User: A phenylalanine sits between a leucine and a glutamate in a loop of my target, a DUF1844 domain-containing protein from Actinomycetes. The binder is a 78-residue minibinder.

The target, possibly a single domain of the protein: MAQEPHSTSATRDLMRLSAVEILGAHATDLMTAAAVKLGLFENTEEEQDLAEARILIEALAGLINAAAPQLGHHHAAPLRDGLSTLQKAFREAQEIPDPPGEGPGEGQSRRR

The starting binder: SSERDAIRELMRSILRIMSSPDKEDVERKRIGVKIGLLKLEYMISALDSPDDRRELRKLFDELIEAVDKRIEELKAEQ

Computed backbone of the complex, before any changes:
Amino acid sequence: MAQEPHSTSATRDLMRLSAVEILGAHATDLMTAAAVKLGLFENTEEEQDLAEARILIEALAGLINAAAPQLGHHHAAPLRDGLSTLQKAFREAQEIPDPPGEGPGEGQSRRR
Amino acid sequence: SSERDAIRELMRSILRIMSSPDKEDVERKRIGVKIGLLKLEYMISALDSPDDRRELRKLFDELIEAVDKRIEELKAEQ
Repeated sequence: MAQEPHSTSATRDLMRLSAVEILGAHATDLMTAAAVKLGLFENTEEEQDLAEARILIEALAGLINAAAPQLGHHHAAPLRDGLSTLQKAFREAQEIPDPPGEGPGEGQSRRR
Repeated sequence: SSERDAIRELMRSILRIMSSPDKEDVERKRIGVKIGLLKLEYMISALDSPDDRRELRKLFDELIEAVDKRIEELKAEQ
């Protein structure tokens, strides 16, 4: 297979960045995507999709929870605040809110 | 597009949201702005060039001031 020209700049950036910085970048990407699905950005109101937002918020919560011991409280706090803000916005967008503790990312352990 | 272009576009989007005369729309989207500002901090930190990081950090600080000023204006207008 011939080598594709990938972003060597992106590879160099990864070599420079700590795991904390990489995880924060990905967490904020998920936060932004969830906000878009909640209609919280420019020209996204008619594209609100709570099913998609739920999936993204659940994944975001999983990422933050897995990373938090490695991030330390200083780096984890803004990410948890962003998650909390999204969870509130999700609940406010629902016509019938999930019961307490049953919203996306509020209970990571699942029973089938 | 480059990382610089993505950063500047997100900054412009935040400014457009906050500059809207529609107070109700601005208030609804303040959560998106908060998250966008957090994302910008990470995007700028990830830039490889020290000069780019310094330049865009300066613009980011100006954006924060503009957002804060707009929030204060909205409080005063009732």

How do they meet?

Model: All structures and outcomes here are computed, not measured. That phenylalanine, the target's Phe41, lies against Ile17 of the binder's first helix and Lys29 of its second. Charged binder residues pair with the neighboring Glu42 and Glu45. Further along the second helix, binder Ile35, Leu38, Lys39 and Tyr42 rest on the target's helices around Thr28, Met31 and Thr32. Each mutant carries substitutions in the binder and is compared with the incumbent, the best design so far.

User: What do R16M and K39H do?

Model: The calculation strongly disfavors them. Binder Arg16 forms a salt bridge with target Glu42, which neutral methionine only grazes. At binder position 39, histidine trades lysine's salt bridge with target Asp29 for hydrogen bonds to Asp29 and Thr32. Losing charge pairs on this acidic surface is a plausible cause.

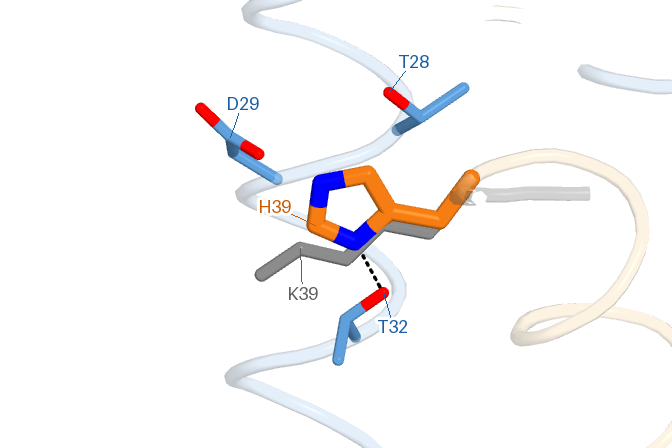
K39H beside target Thr28, Asp29 and Thr32, with the old side chain gray, the new one orange and the target's residues blue. These views use one predicted model apiece and draw its polar contacts as dashes; only those that persist from model to model count as bonds in the text.

User: And K39H with S13N?

Model: This is a much poorer predicted binder. Ser13, in the binder's first helix, hydrogen-bonds to target Glu42. Asparagine could do so in principle, but the mutant cannot be placed reliably, so its contacts offer no explanation.

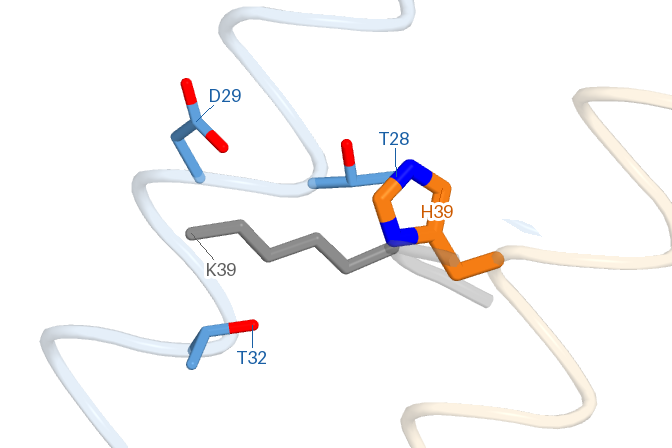
K39H with target Thr28, Asp29 and Thr32.

User: What about R16H and R53V?

Model: They are predicted to destabilize the complex greatly, and the binding arrangement becomes uncertain. Valine removes a positive charge on the binder's third helix near the target's own Arg16. Histidine, though, is shorter than arginine and mostly neutral, so the bridge to target Glu42 is probably lost.

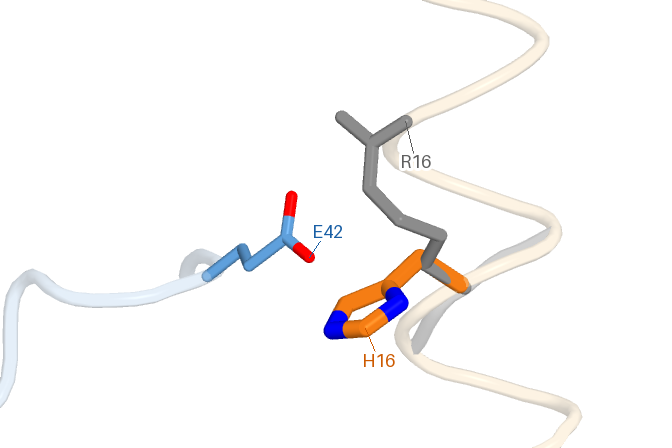
R16H near target Glu42, with the mutant laid onto the earlier design's pose.

User: How do R28Y and R53N fare?

Model: They are computed to be very unfavorable. Arg28, in the binder's second helix, pairs with target Glu45 and hydrogen-bonds to the backbone of Gly39. Tyrosine gives up both to lean on target Leu40, while binder Asn53 makes no lasting contact. The lost polar anchoring may outweigh the relief from repulsion.

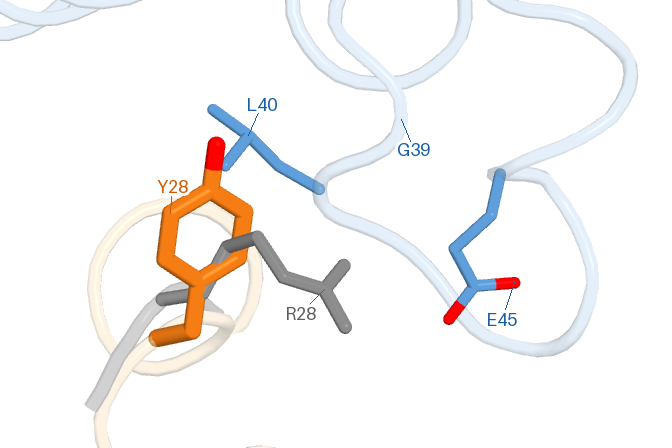
R28Y with target Gly39, Leu40 and Glu45.

User: Suppose K39H comes with R16Q.

Model: That is expected to hurt badly, and no dependable model of the complex emerges. Glutamine can hydrogen-bond but lacks the charge that arginine offers target Glu42, and histidine likewise weakens the charge facing target Asp29.

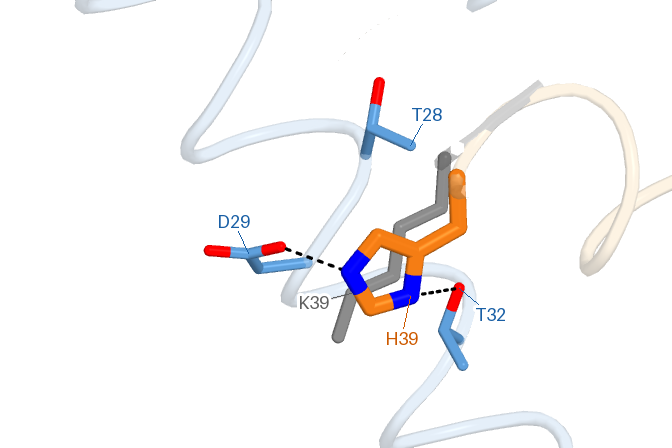
K39H and the target's Thr28, Asp29 and Thr32.

User: And K39H with S45E?

Model: The calculation disfavors this pair. Binder His39 contacts target Thr28, Asp29 and Thr32, hydrogen-bonding to Thr32 but forming no salt bridge. Binder Ser45, late in the second helix, brushes target Arg16 and Leu17, whereas glutamate finds no steady partner. Binder Leu10 gains contact with target Phe41, but binder Arg28 loses its bridge to target Glu45, which may matter more.

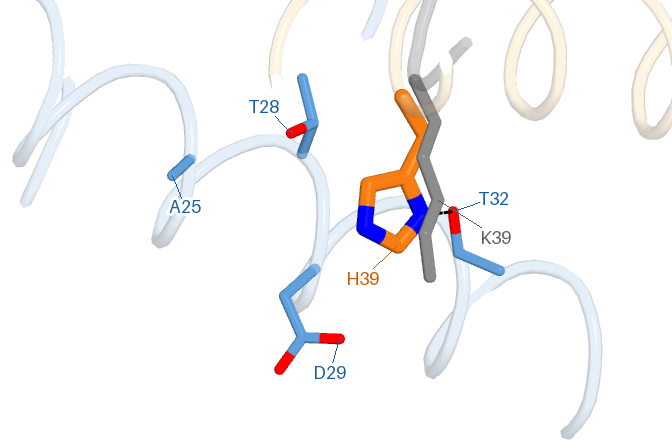
K39H among target Ala25, Thr28, Asp29 and Thr32.

User: What happens with K39L and R53K?

Model: Predicted binding is much poorer. Leucine nestles against target Thr28, Met31 and Thr32 but offers Asp29 nothing polar, and binder Lys53 has no stable contact. The binder shifts, separating its Ile17 from target Phe41 and its Arg28 from the Gly39 backbone. Nonpolar contact at position 39 seems a poor exchange for these.

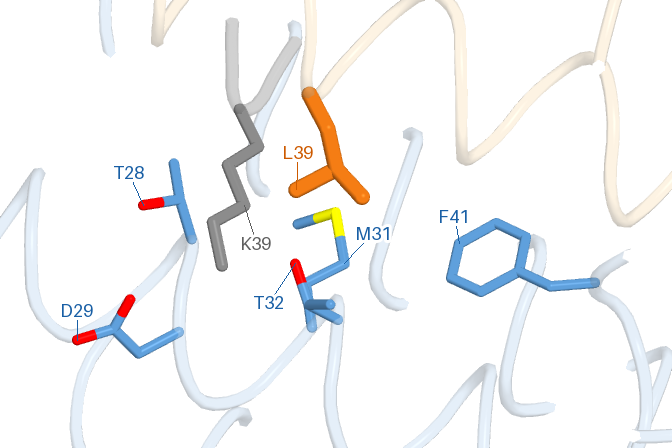
K39L with target Thr28, Asp29, Met31, Thr32 and Phe41.

User: How about L38Y and A46M?

Model: Both together are strongly disfavored by the calculation. Binder Leu38 fits among target Thr28, Met31 and Pro78, and binder Ala46 hydrogen-bonds through its backbone to target Arg16. Larger side chains might crowd either spot, but the mutant's placement is too uncertain to tell.

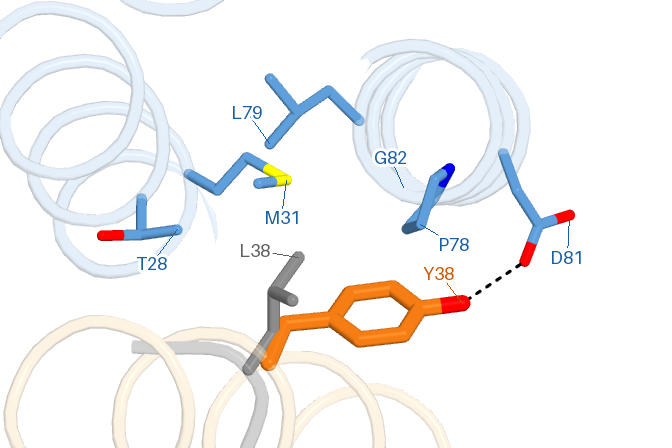
L38Y amid target Thr28, Met31, Pro78, Leu79, Asp81 and Gly82.

User: What of K29Q and K39R?

Model: The pair is predicted to be highly destabilizing. Binder Arg39 keeps the bridge to target Asp29 and hydrogen-bonds to Thr32. Binder Lys29, however, lays its long chain along target Leu40 and Phe41 and pairs with Glu45, and glutamine retains none of this. The binder moves, and its Ser13 and Arg16 release target Glu42. I suspect position 29, although it is not tested alone.

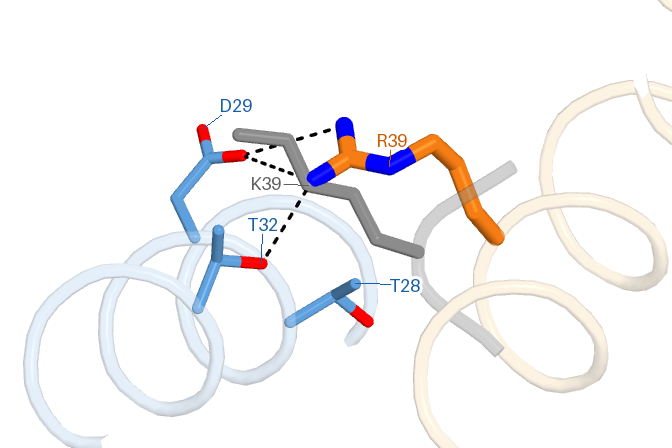
K39R facing target Thr28, Asp29 and Thr32.

User: What do S45V and L47W do?

Model: They make a poorer predicted binder. Leu47, in a binder loop, hydrogen-bonds through its backbone to target Arg16. Tryptophan instead spreads over target Val20, Glu21, Leu71 and His75, while binder Val45 holds no contact. At the other end, binder Ser13 and Ile17 lose their hold on target Phe41 and Glu42, so the new patch may come at that loop's expense.

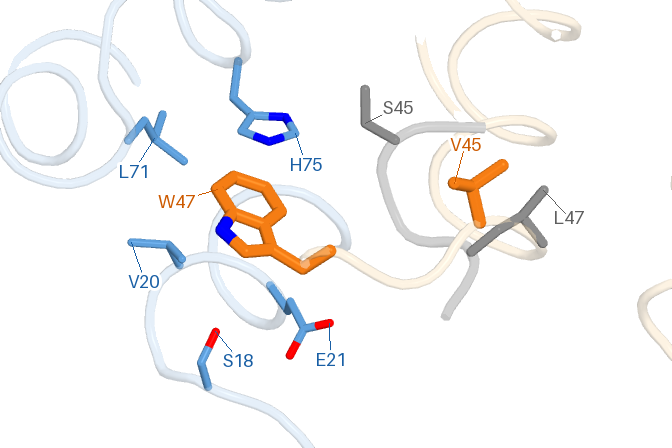
L47W and S45V near target Ser18, Val20, Glu21, Leu71 and His75, with the old binder laid onto the new pose.

User: And K29W with Y42A?

Model: These are expected to hurt severely, and the model settles on no trustworthy arrangement. Tryptophan cannot replace lysine's charge pair with target Glu45. Binder Tyr42 covers target Gly24, Ala25 and Thr28, small residues that leave room for a ring, and alanine would probably leave that patch bare.

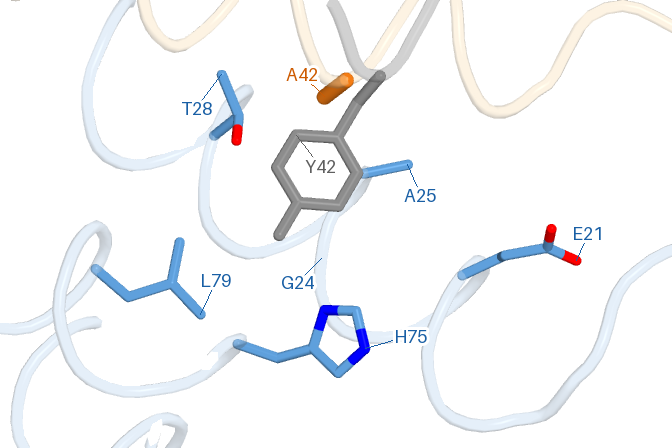
Y42A with target Glu21, Gly24, Ala25, Thr28, His75 and Leu79.

User: What about R28N and S45Y?

Model: The computed effect is very unfavorable. Asparagine lacks the reach and charge that binder Arg28 brings to target Glu45, and tyrosine adds bulk near target Arg16 and Leu17. Without a reliable structure, either explanation is conjecture.

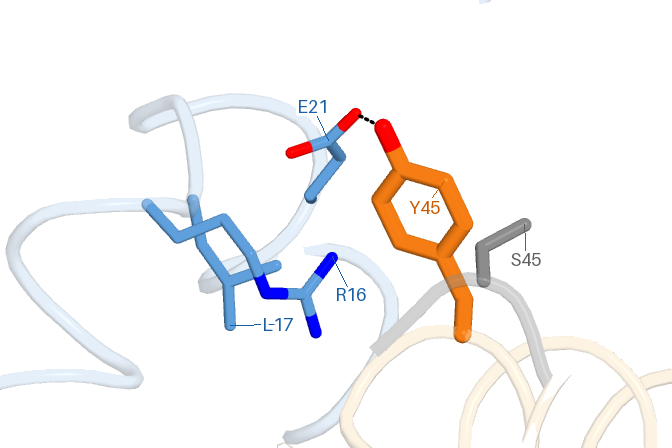
S45Y near target Arg16, Leu17 and Glu21.

User: How do I31P and K39H fare?

Model: The calculation strongly favors them, and this mutant becomes the incumbent. Ile31, in the binder's second helix, rests on target Leu40 and Thr85, which proline only skims. Binder Ile35 gains contact with target Gly82 and Thr85, and binder His39 hydrogen-bonds to Asp29 and Thr32, though binder Tyr42 leaves Ala25. Proline usually disrupts helices, but here it may let this one seat differently. Since K39H loses with its other partners, the proline looks important, alone or through the pairing.

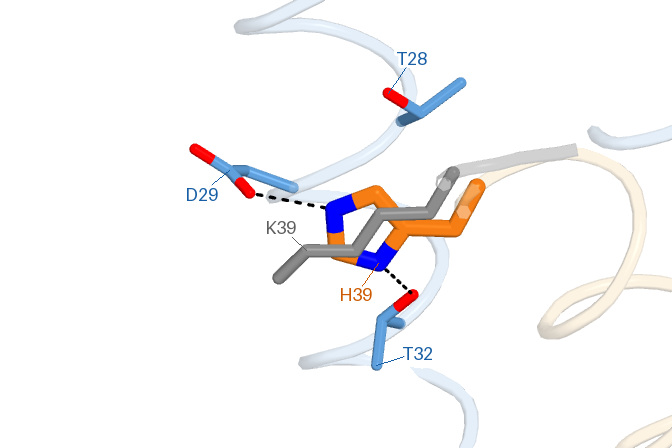
K39H against target Thr28, Asp29 and Thr32.

User: With those carried forward, what do R12E and D25S do?

Model: Predicted binding is essentially unchanged, so the incumbent stays. Binder position 12 has no steady contact as arginine or glutamate. Serine removes binder Asp25's like charge beside target Glu45, but the hydrogen bonds from binder Ser13 to target Glu42 and binder His39 to target Asp29 disappear. These effects may cancel.

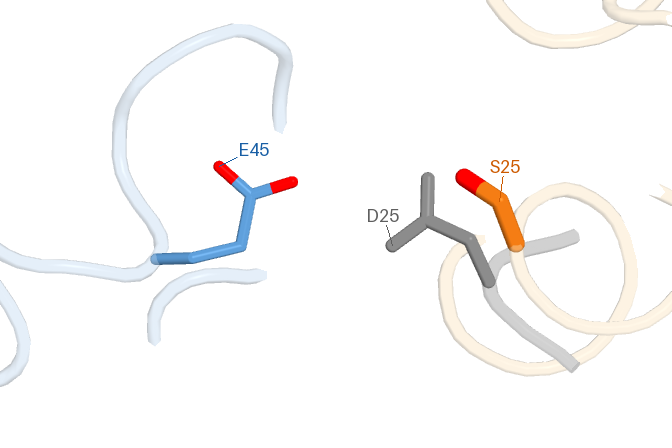
D25S beside target Glu45.

User: And R16Y with L38Y?

Model: They are predicted to destabilize the complex substantially. Binder Tyr16 still touches target Glu42 but cannot form the salt bridge. Binder Tyr38 keeps target Pro78 and hydrogen-bonds to Asp81, yet abandons Thr28 and Met31. Each ring appears to sacrifice something the original side chain supplies.

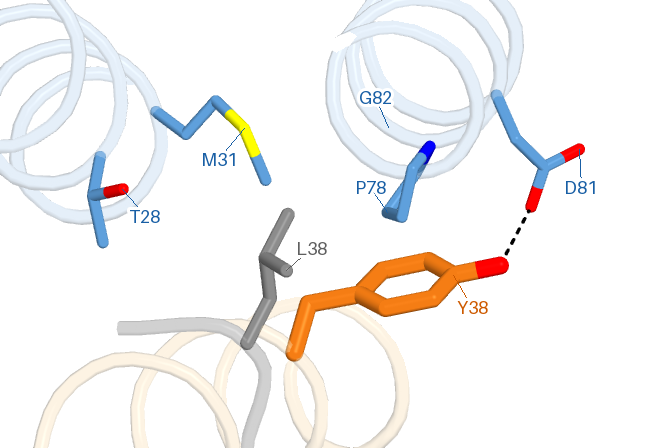
L38Y with target Thr28, Met31, Pro78, Asp81 and Gly82.

User: What happens with D25F and R28I?

Model: This mutant is disfavored by the calculation. Binder Phe25 hardly reaches target Glu45, and binder Ile28 merely brushes Leu40, forfeiting arginine's salt bridge. Binder Lys29 gains hydrogen bonds to the backbone of target Gly39 and Phe41, but binder Leu38 loses target Thr28. Nonpolar side chains seem to gain little at this charged edge.

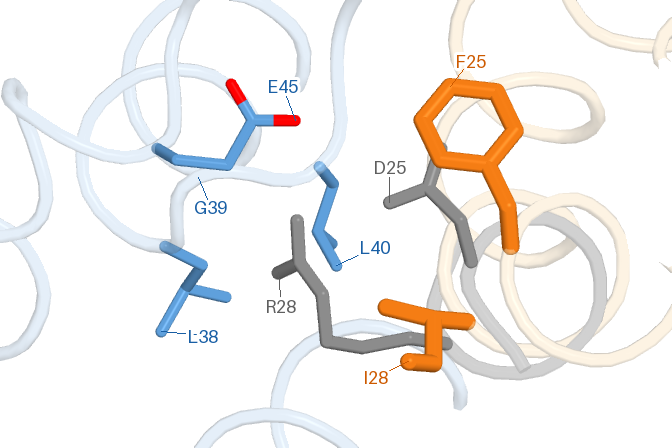
R28I and D25F near target Leu38, Gly39, Leu40 and Glu45.

User: How about P31I and H39E?

Model: The result is a far poorer predicted binder, with no credible placement. Position 31 reverts to isoleucine, so this is the starting design with glutamate in place of Lys39. That would put an acid opposite target Asp29, where lysine and histidine both find a partner, making repulsion a likely contributor.

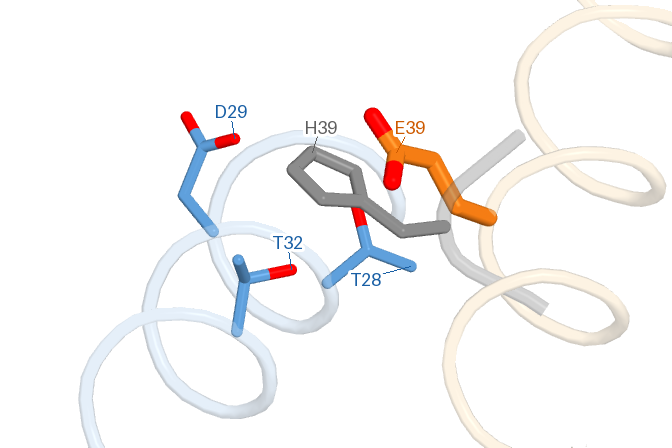
H39E opposite target Thr28, Asp29 and Thr32.

User: What do S45K and F60L do?

Model: They are expected to help, and both pass into the new incumbent. Binder Lys45 lightly touches target Arg16 and Leu17, where the incumbent's serine has no steady contact. Position 60, in the binder's third helix, engages the target with neither side chain, and binder His39 loses its hydrogen bond to target Asp29. The contacts do not explain the gain, and neither substitution can take sole credit.

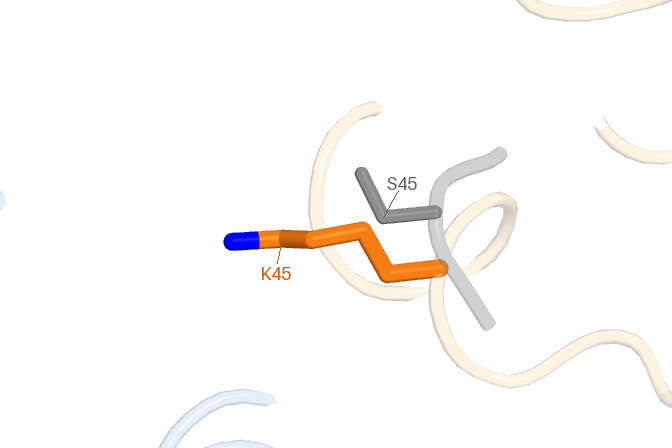
S45K, with no target residue close enough to be drawn.

User: And L38Y with K45R?

Model: They are computed to be unfavorable. Binder Arg45 hydrogen-bonds to target His75, and binder Tyr38 contacts Pro78, Asp81 and Gly82, hydrogen-bonding to Asp81. But the tyrosine again gives up target Thr28 and Met31, suggesting that leucine's fit is worth more than the added hydrogen bonds.

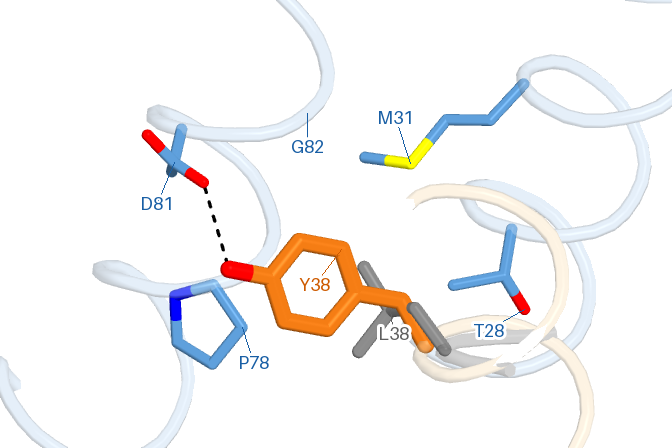
L38Y among target Thr28, Met31, Pro78, Asp81 and Gly82.

User: Which design is best overall?

Model: The one with I31P, K39H, S45K and F60L. It is a far better predicted binder than the start, with a confidently modelled interface.

Its sequence: SSERDAIRELMRSILRIMSSPDKEDVERKRPGVKIGLLHLEYMIKALDSPDDRRELRKLLDELIEAVDKRIEELKAEQ

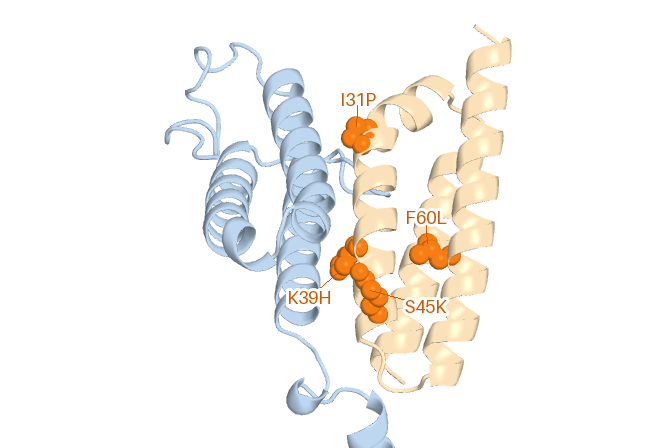
The whole final complex, target pale blue and binder pale orange, with side chains that differ from the start as orange spheres.

User: So what does this target want from a binder?

Model: The predictions favor long, positive side chains around the target's acidic loop: binder Arg16 for Glu42, and Arg28 and Lys29 for Glu45. Binder Leu10, Ile17 and Lys29 cover target Phe41.

On the target's helices, they favor aliphatic binder Ile35 and Leu38 against Met31, a ring at binder position 42 over Gly24 and Ala25, and binder Lys34 paired with Asp81. Binder position 39 suits a hydrogen-bonding side chain facing target Asp29 and Thr32, with histidine favored in the company of Pro31. The backbone of binder Ala46 and Leu47, together with Asp48, holds target Arg16. Lys45 with Leu60 is also favored, for unclear reasons.

The predictions argue against removing the charges at binder positions 16, 28 and 29, placing glutamate or leucine at 39, enlarging Leu38 to tyrosine, or gaining new contacts at the cost of the Phe41 loop. Because the substitutions come in pairs, these preferences for individual positions remain inferences.